Side-chain replacements in a nanobody designed against glycine cleavage system H protein

The target, glycine cleavage system H protein, had the sequence MALIKYTEDHEYISVEDGVGTIGITDYAQGKLGDVTFVELPKIGEKVKQGQPIAVVESVKAASDIYSPVSGEVVEINEILNDKPELINQEPEAGAWIYKLTLSDVAELDKLMDQDAYLAYASAEG

The starting binder, a 115-residue nanobody, had the sequence QVQLVESGGALVQPGGSLRLSCAASGFTISFHSMRWYRQAPGKEREWVAGMTAIYGSTSYEDSVKGRFTISRDDARNTVYLQMNSLKPEDTAVYYCNVKRVEEYWGQGTQVTVSS

Here is the predicted structure of the unmutated complex.
């Protein structure tokens, strides 16, 4: 079963077998508006928790995506090169952005579970 | 043309505080993620802090969490880095950065933490 965690920066990570699948939440895509471009990371790229690793650009903004955990990128969702609007349609499903191998599993303990995240996002408006 | 101009770097004693400014022109900072990097002598440039577009979520490199705070003033089109509890390890040139289609850097401002 996958463990799902969230950040205050509106990223999610779904962890299974030491591999995390990362994207942005439905709340985040709604705030950004119509997505027109996604700058994907490169396979093999190493990142520390909280560092910028990808960019989502919409009609009104271009925003960094921060990594929820430290790790190494092993897969990218190349569908987003052709269909960036999938971020708006299926942000927490088909529009995952990248996958990484976790280098420090303990970092997950600092992240929110779904109930905590929904309360947090609801309080932001 | 996009320009980023950092200021506020100085010599301070350990435990001291500084506030860096990055005045931006040629774009509206609230629609772009703004970042601070630093480069110590003989080391690679490293990311320090960032603020996302629109909703303004902030993120920090581990060694500065709780000591540094990134903020922005949309009316002045300026990004700040408040640095508290400074350590000798924080000695570096600090750079403001924005990435759109292209990546833009300021000239940097020197921070030196020494007794």
């Amino acid at each position: 079963m996958a463990l799902i965690k969230y950040t205050e920066d509106h990223e999610y990570i779904s962890v299974e077998d030491g591999v995390g699948t990362i994207g942005i939440t439905d709340y985040a895509q709604g705030k950004l508006g119509d997505v027109t471009f996604v700058e994907l990371p490169k396979i093999g790229e190493k990142v520390k928790q909280g560092q910028p690793i990808a960019v989502v650009e919409s009609v009104k903004a271009a925003s960094d995506i921060y990594s929820p955990v430290s790790g190494e990128v092993v897969e990218i969702n190349e569908i987003l090169n052709d269909k960036p609007e999938l971020i708006n349609q299926e942000p927490e499903a088909g529009a995952w952005i990248y996958k990484l191998t976790l280098s420090d599993v303990a970092e997950l303990d600092k992240l929110m579970d779904q109930d905590a995240y929904l309360a947090y996002a609801s309080a932001e408006g | 043309q996009v320009q980023l101009v950092e200021s506020g770097g100085a010599l301070v004693q350990p435990g001291g505080s500084l506030r860096l400014s990055c005045a931006a022109s040629g774009f509206t900072i609230s629609f772009h993620s703004m970042r601070w990097y630093r480069q110590a002598p003989g080391k690679e440039r490293e990311w320090v802090a960032g603020m996302t577009a629109i909703y303004g979520s902030t993120s920090y490199e581990d060694s500065v969490k709780g000591r540094f705070t990134i903020s922005r003033d949309d009316a002045r089109n300026t990004v700040y880095l408040q640095m508290n509890s400074l350590k000798p390890e924080d000695t570096a040139v600090y750079y403001c950065n924005v990435k759109r289609v292209e990546e833009y850097w300021g000239q940097g401002t020197q921070v030196t933490v020494s007794s």

The site comprised target strand residues, including Ala61 to Asp64 and Tyr66, loop residues such as Asp9 and Gly50 to Pro52, and a helical stretch containing Tyr27, Ala28, Lys31 and Leu32. The nanobody's CDR1 paired its backbone with target Ala62, while CDR2 reached from the helix to target Tyr66. Binder Arg35 and Lys99 formed salt bridges with target Asp64 and Glu39, respectively, and framework Trp47 lay against the target's Gly50 loop. Residues are numbered sequentially along each chain, not by an antibody scheme.

All structures and binding effects described here were inferred by computation, and none was observed experimentally. Each candidate was made from, and compared with, the best design so far, called the current lead.

The first candidate carried Ala53Ser in CDR2, and predicted affinity fell sharply. Binder Ala53 had rested against target Ser63, but with serine no reliable binding arrangement emerged. The added hydroxyl may have been too large or too polar for a space suited to a methyl group. Alanine was retained.

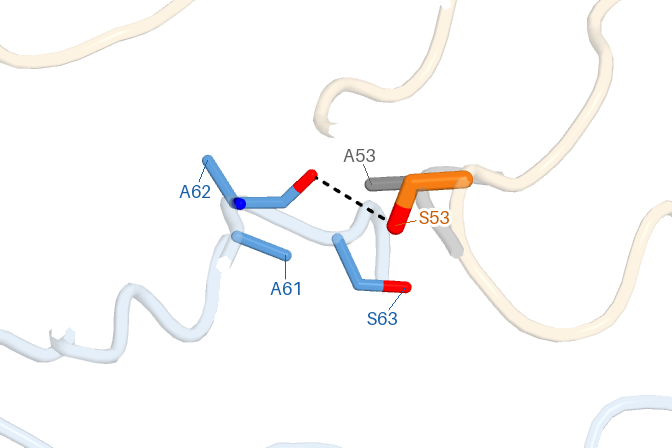
Ala53Ser is shown near target Ala61, Ala62 and Ser63, with the old side chain in gray, the new one in orange and target residues in blue. Dashes in these pictures mark polar contacts in a single prediction; the text goes by what most predictions agree on, which may be fewer bonds.

Ile54Val and Thr58Val, made together in CDR2, lowered predicted affinity. Binder residue 54 exchanged its contact with target Ala61 for contacts with Lys31 and Leu32, while residue 58 only grazed target Asp9 and Tyr66 in either form. The cost could not be assigned to one replacement from this pair, and neither was kept.

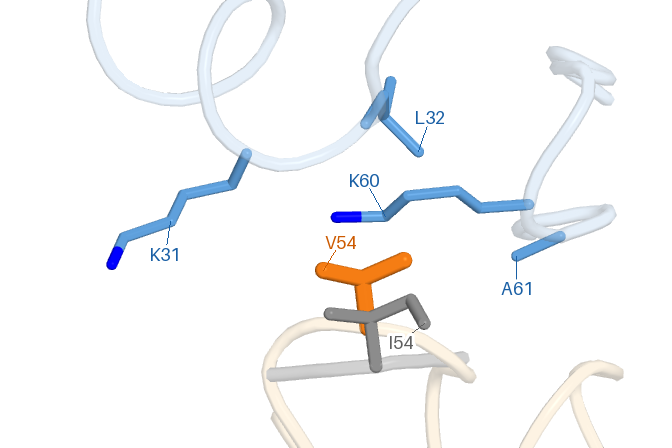
Ile54Val is shown with target Lys31, Leu32, Lys60 and Ala61.

With the CDR2 pair Ser57Val and Ser59Gly, predicted affinity fell steeply. Valine still touched target Asp9, but glycine lacked the hydroxyl through which binder Ser59 had hydrogen-bonded to the backbone of target Gly50, and it scarcely reached target Tyr66. The nanobody shifted, and its Trp47 lost contact with target Gly50. Either the missing hydrogen bond or a nonpolar group beside an aspartate could have contributed, and both serines stayed.

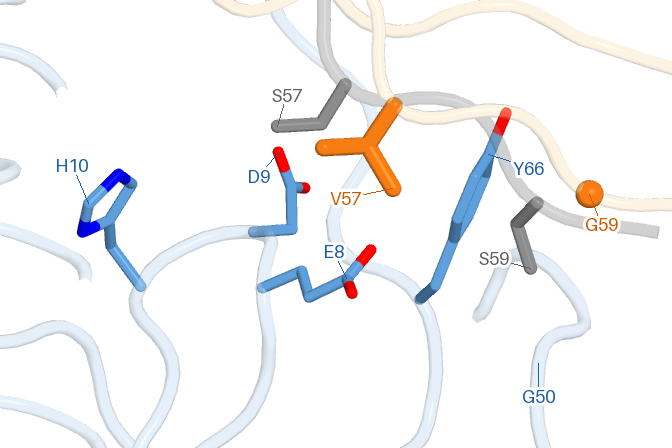
Ser57Val and Ser59Gly are shown with target Asp9, Gly50 and Tyr66.

Thr58Arg, also in CDR2, left predicted affinity essentially unchanged. Like threonine, the arginine only brushed target Asp9 and Tyr66, and it formed no salt bridge with the aspartate. This side chain appeared peripheral to the interface, and the current lead stood.

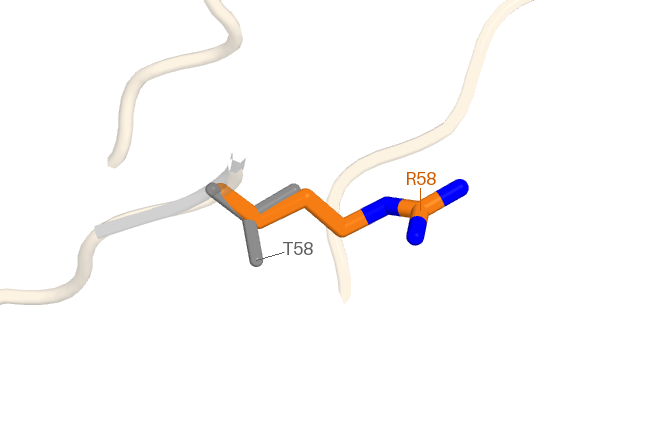
Thr58Arg is shown with no target residue close enough to be drawn.

Predicted affinity rose with Tyr55Phe in CDR2. The binder's tyrosine had lain against target His10 and Lys31, and phenylalanine kept these neighbours while adding Tyr27 and Ala28. Removing the hydroxyl probably let the ring settle against the helix without burying a polar group. This candidate became the current lead.

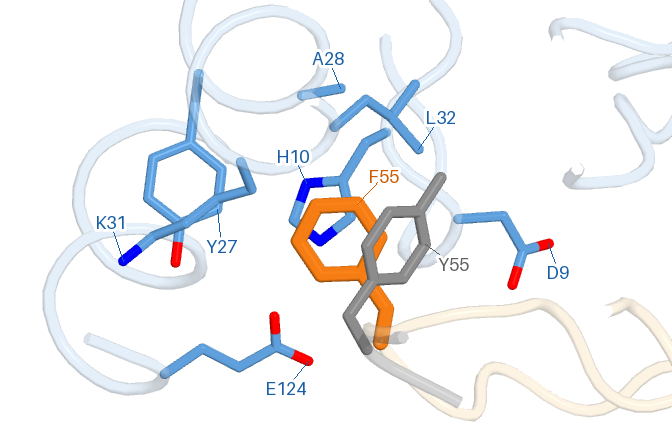
Tyr55Phe is shown with target His10, Tyr27, Ala28 and Lys31.

Phe31Ile in CDR1 made no appreciable difference to predicted affinity. Isoleucine preserved the contact with target Ala61 and the backbone hydrogen bond with target Ala62, although it no longer reached target Lys60. A backbone hydrogen bond from binder Ala53 to target Ser63 also disappeared. The aromatic ring thus seemed dispensable, but the current lead was not displaced.

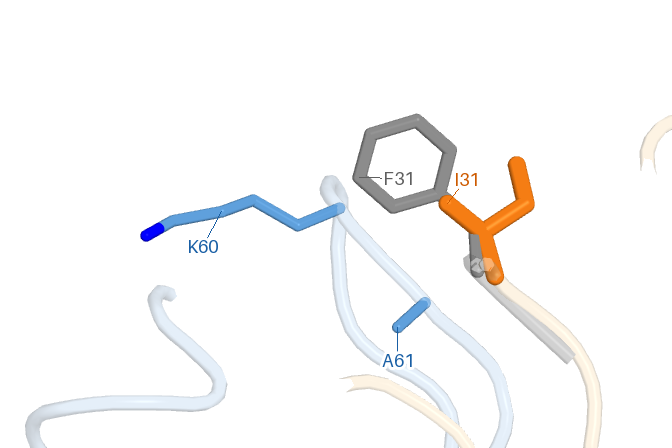
Phe31Ile is shown with target Lys60 and Ala61.

After Val101Lys in CDR3, predicted affinity held steady. The valine had made no persistent contact with the target, and the lysine approached target Glu57 only marginally. Complementary charges apparently offered little without a close pairing, so valine remained.

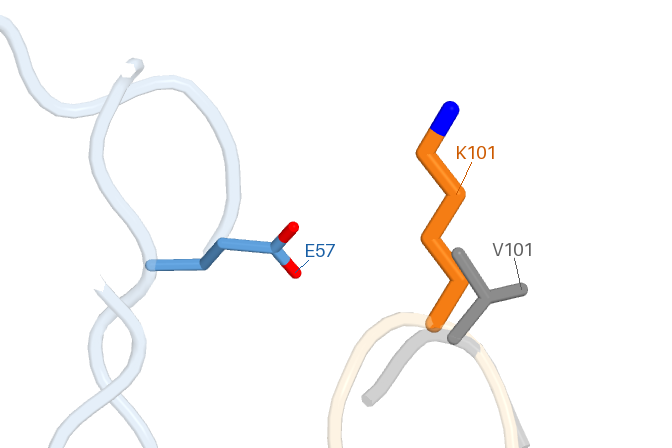
Val101Lys is shown with target Glu57.

Phe55His in CDR2 brought a large fall in predicted affinity. Where phenylalanine had fitted among target His10, Tyr27, Ala28 and Lys31, histidine gave no dependable model of the complex. Its smaller, more polar ring was presumably a poor match for this patch, consistent with the earlier benefit of removing a hydroxyl. The replacement was discarded.

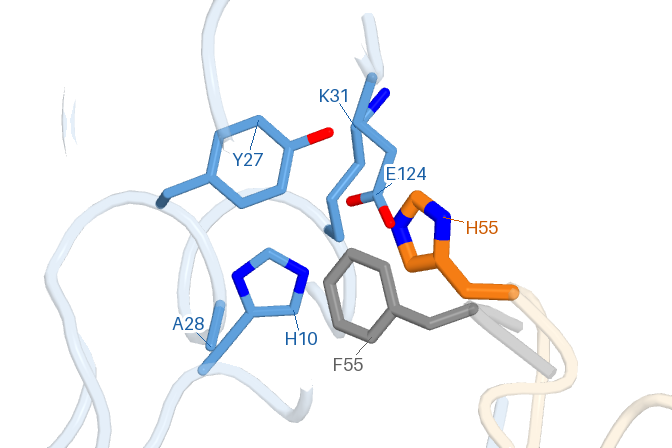
Phe55His is shown with target His10, Tyr27, Ala28 and Lys31.

When Ser33Gly was introduced in CDR1, predicted affinity fell markedly. Binder Ser33 had nestled against target Ser63 and Asp64 and hydrogen-bonded to the Asp64 backbone. Glycine kept only the main-chain pairing with target Ala62, and binder Phe31 lost touch with target Lys60. Backbone pairing alone seemed insufficient here, and serine was retained.

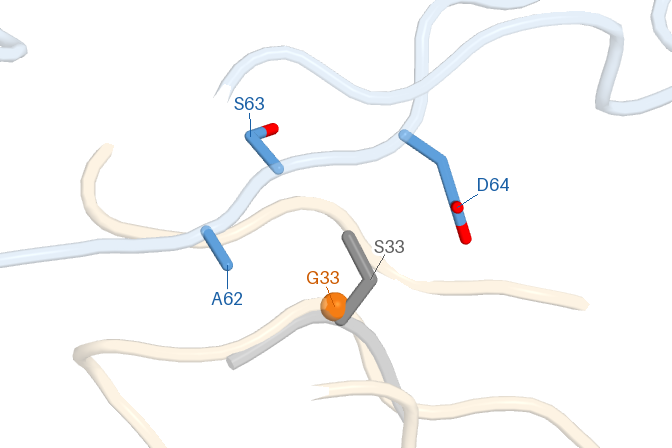
Ser33Gly is shown with target Ala62, Ser63 and Asp64.

Ile54Val, made alone in CDR2, left predicted affinity about level. The valine again met target Lys31 and Leu32 instead of Ala61, while the contact of binder Phe31 with target Lys60 and the hydrogen bond of binder Ala53 with target Ser63 were lost. The earlier paired loss may therefore have come from Thr58Val or the combination, although the binder had since acquired Phe55. Isoleucine stayed.

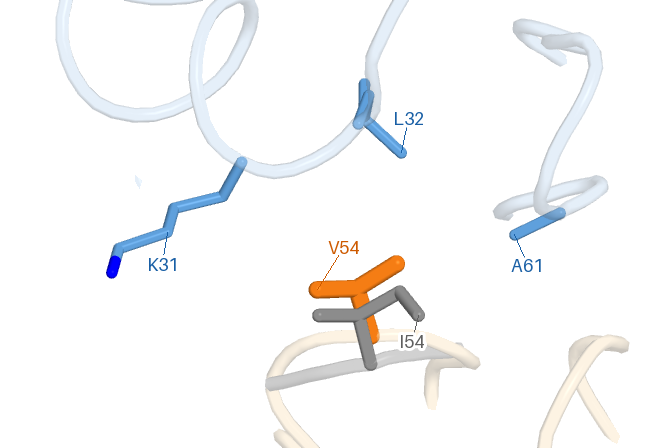
Ile54Val is shown with target Lys31, Leu32 and Ala61.

Predicted affinity barely moved with Lys99Asn in CDR3. The salt bridge to target Glu39 gave way to a hydrogen bond with the same residue, suggesting that a neutral donor could serve about as well as a positive charge. The current lead kept its lysine.

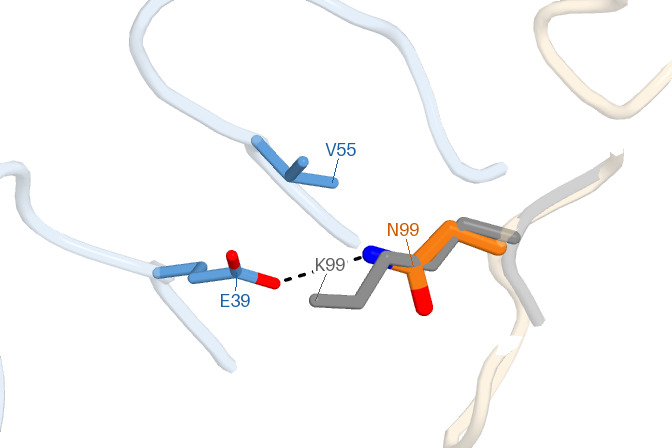
Lys99Asn is shown with target Glu39 and Val55.

Phe55Trp in CDR2 neither raised nor lowered predicted affinity appreciably. Tryptophan maintained the contacts with target His10, Ala28 and Lys31 and traded Tyr27 for Leu32. The patch appeared to accept a larger, mostly hydrophobic ring without rewarding it, and phenylalanine was carried forward.

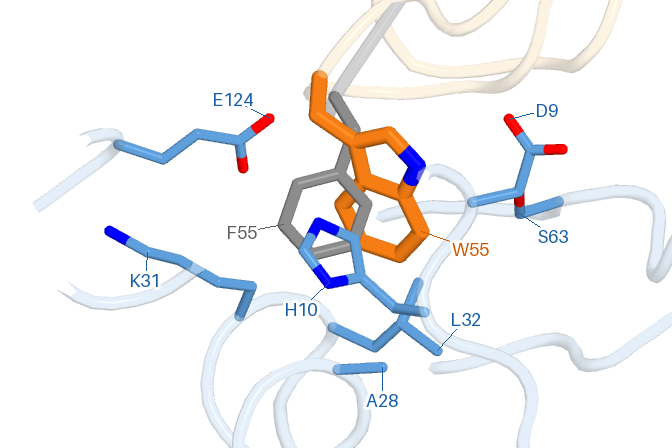
Phe55Trp is shown with target His10, Ala28, Lys31 and Leu32.

Ser33Gln in CDR1 caused predicted affinity to fall heavily. Serine's close fit against target Ala62 to Asp64 was replaced by no credible bound arrangement. Glutamine can form hydrogen bonds but was probably too long for a place where the backbones met. Together with the glycine result, this pointed to a need for a short polar side chain, and serine remained.

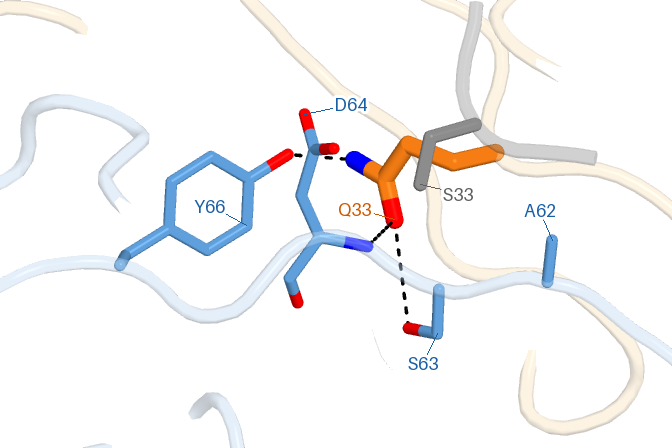
Ser33Gln is shown with target Ala62, Ser63, Asp64 and Tyr66.

A large fall in predicted affinity followed Thr52Tyr in CDR2. Binder Thr52 had leaned on target Tyr66, whereas the tyrosine variant could not be placed on the target with any certainty. A bulky, rigid ring may have crowded this part of the interface. The candidate was set aside.

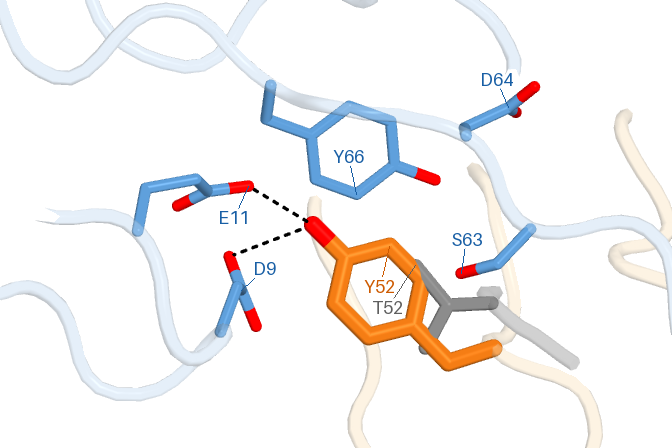
Thr52Tyr is shown with target Asp9, Asp64 and Tyr66.

With Ser59Val in CDR2, predicted affinity fell substantially. Valine still contacted target Tyr66 but could not hydrogen-bond to the backbone of target Gly50. The backbone hydrogen bonds from binder Gly50 to target Tyr66 and from binder Ala53 to target Ser63 were also lost. The serine hydroxyl therefore seemed to help position CDR2, and it was retained.

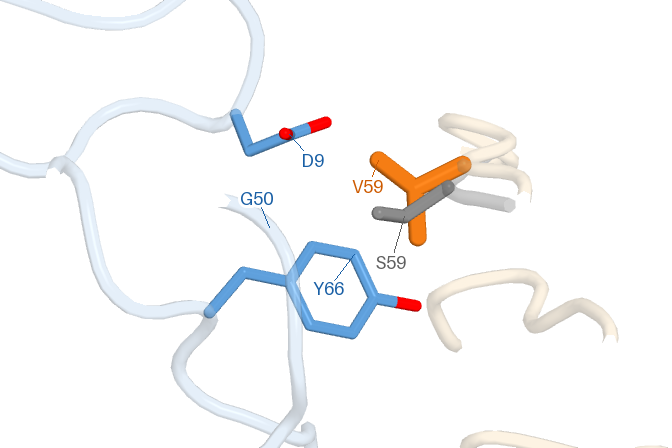
Ser59Val is shown with target Asp9, Gly50 and Tyr66.

Phe31Ile in CDR1 and Ser57Thr in CDR2 together raised predicted affinity. Isoleucine behaved as before, keeping target Ala61 and Ala62 but not Lys60, and the bond between binder Ala53 and target Ser63 again disappeared. Threonine preserved the hydrogen bond that Ser57 made to target Asp9 in the current lead, and added packing and a backbone hydrogen bond with target Tyr66. Binder Thr52 now packed against and hydrogen-bonded to target Asp9, and binder Arg35 reached target Pro52.

Because Phe31Ile alone had been neutral, the gain probably depended on Ser57Thr, which added a methyl group without sacrificing the hydroxyl, although it was not tested singly. Both replacements entered the current lead.

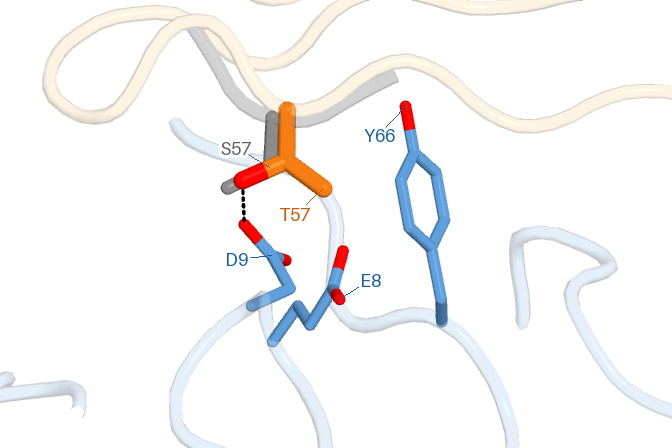
Ser57Thr is shown with target Glu8, Asp9 and Tyr66.

Thr52Leu in CDR2 produced a rise in predicted affinity. Leucine gave up threonine's hydrogen bond to target Asp9 but still lay against Asp9 and Tyr66 and extended to target Asp64. Binder Ile54 lost a contact with target Leu32, and binder Thr57 stopped packing against Asp9 while keeping its hydrogen bond. A flexible aliphatic side chain plausibly filled a space too tight for tyrosine. This candidate became the current lead.

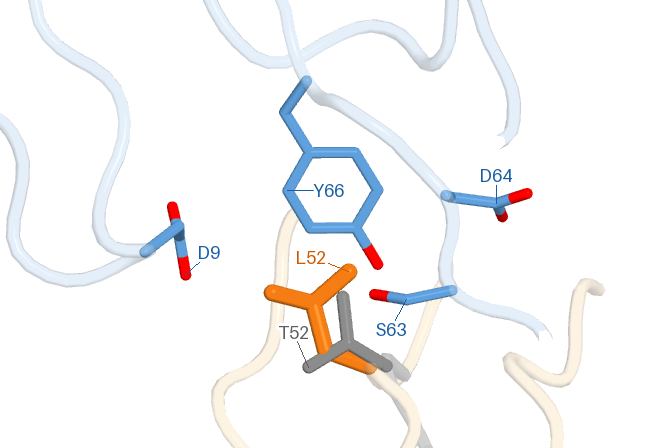
Thr52Leu is shown with target Asp9, Asp64 and Tyr66.

For Ile54Arg in CDR2 combined with Arg100Asp in CDR3, predicted affinity fell sharply. The original side chains had contacted target Ala61 and Ala62, respectively, but the nanobody now bound in a different orientation. Its Arg54 made a backbone hydrogen bond with target Glu8 and touched target Met112, while its Asp100 lay near the similarly charged target Glu124. Either replacement could have disrupted the original fit, and neither was adopted.

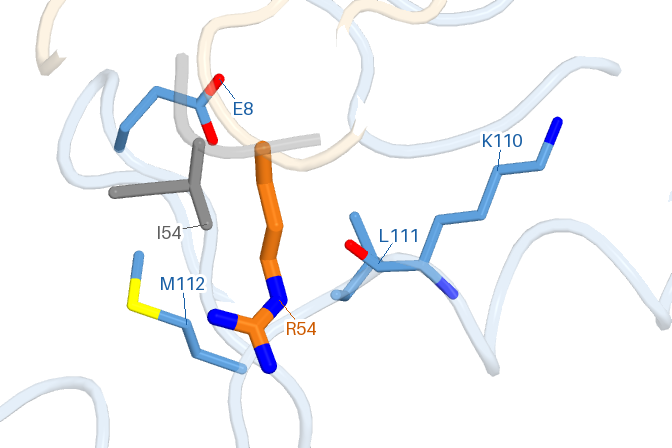
Ile54Arg is shown with target Glu8 and Met112, with the old binder superimposed on the new pose.

Ser59Leu in CDR2 lowered predicted affinity greatly. Leucine contacted target Asp9 and Tyr66 but forfeited the hydrogen bond to target Gly50. Binder Gly50 and Met51 both lost their backbone hydrogen bonds to target Tyr66, and binder Leu52 parted from target Asp64. As with valine, hydrophobic contact seemed unable to replace the small polar anchor, and serine stayed.

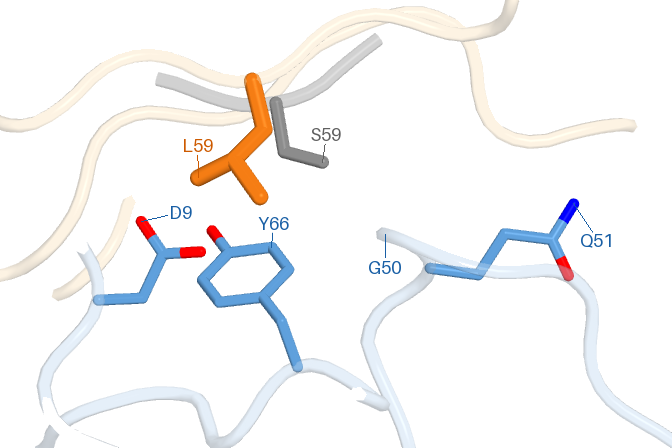
Ser59Leu is shown with target Asp9, Gly50, Gln51 and Tyr66.

The best design overall carried Phe31Ile, Thr52Leu, Tyr55Phe and Ser57Thr. Its predicted affinity was far above that of the starting nanobody, and its interface was modelled with confidence. Its sequence was QVQLVESGGALVQPGGSLRLSCAASGFTISIHSMRWYRQAPGKEREWVAGMLAIFGTTSYEDSVKGRFTISRDDARNTVYLQMNSLKPEDTAVYYCNVKRVEEYWGQGTQVTVSS

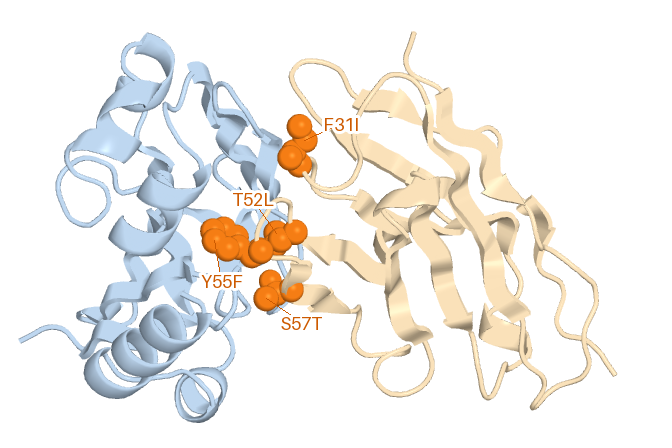
The final complex is shown with the target in pale blue, the binder in pale orange and the side chains that differ from the start as orange spheres.

Taken together, the predictions favored a binder that kept small side chains close to the target backbone: serine at position 33 for target Asp64, serine at 59 for target Gly50, and alanine at 53 against target Ser63. Around these, they favored a hydrophobic aromatic ring at 55, with tryptophan comparable to phenylalanine, leucine at 52 against target Asp9, Asp64 and Tyr66, and probably threonine at 57 for its hydrogen bond to target Asp9. The binder's Arg35 salt bridge and Trp47 packing persisted but were never varied, while positions 31, 54, 58, 99 and 101 each tolerated a single replacement.

The predictions disfavored removing the hydroxyl at binder position 33 or 59, lengthening either side chain, adding a hydroxyl at 53, and placing tyrosine at 52 or histidine at 55. None of the candidates that introduced a charge raised predicted affinity, so the target appeared chiefly to want well-fitted hydrophobic side chains around short hydrogen-bonding ones.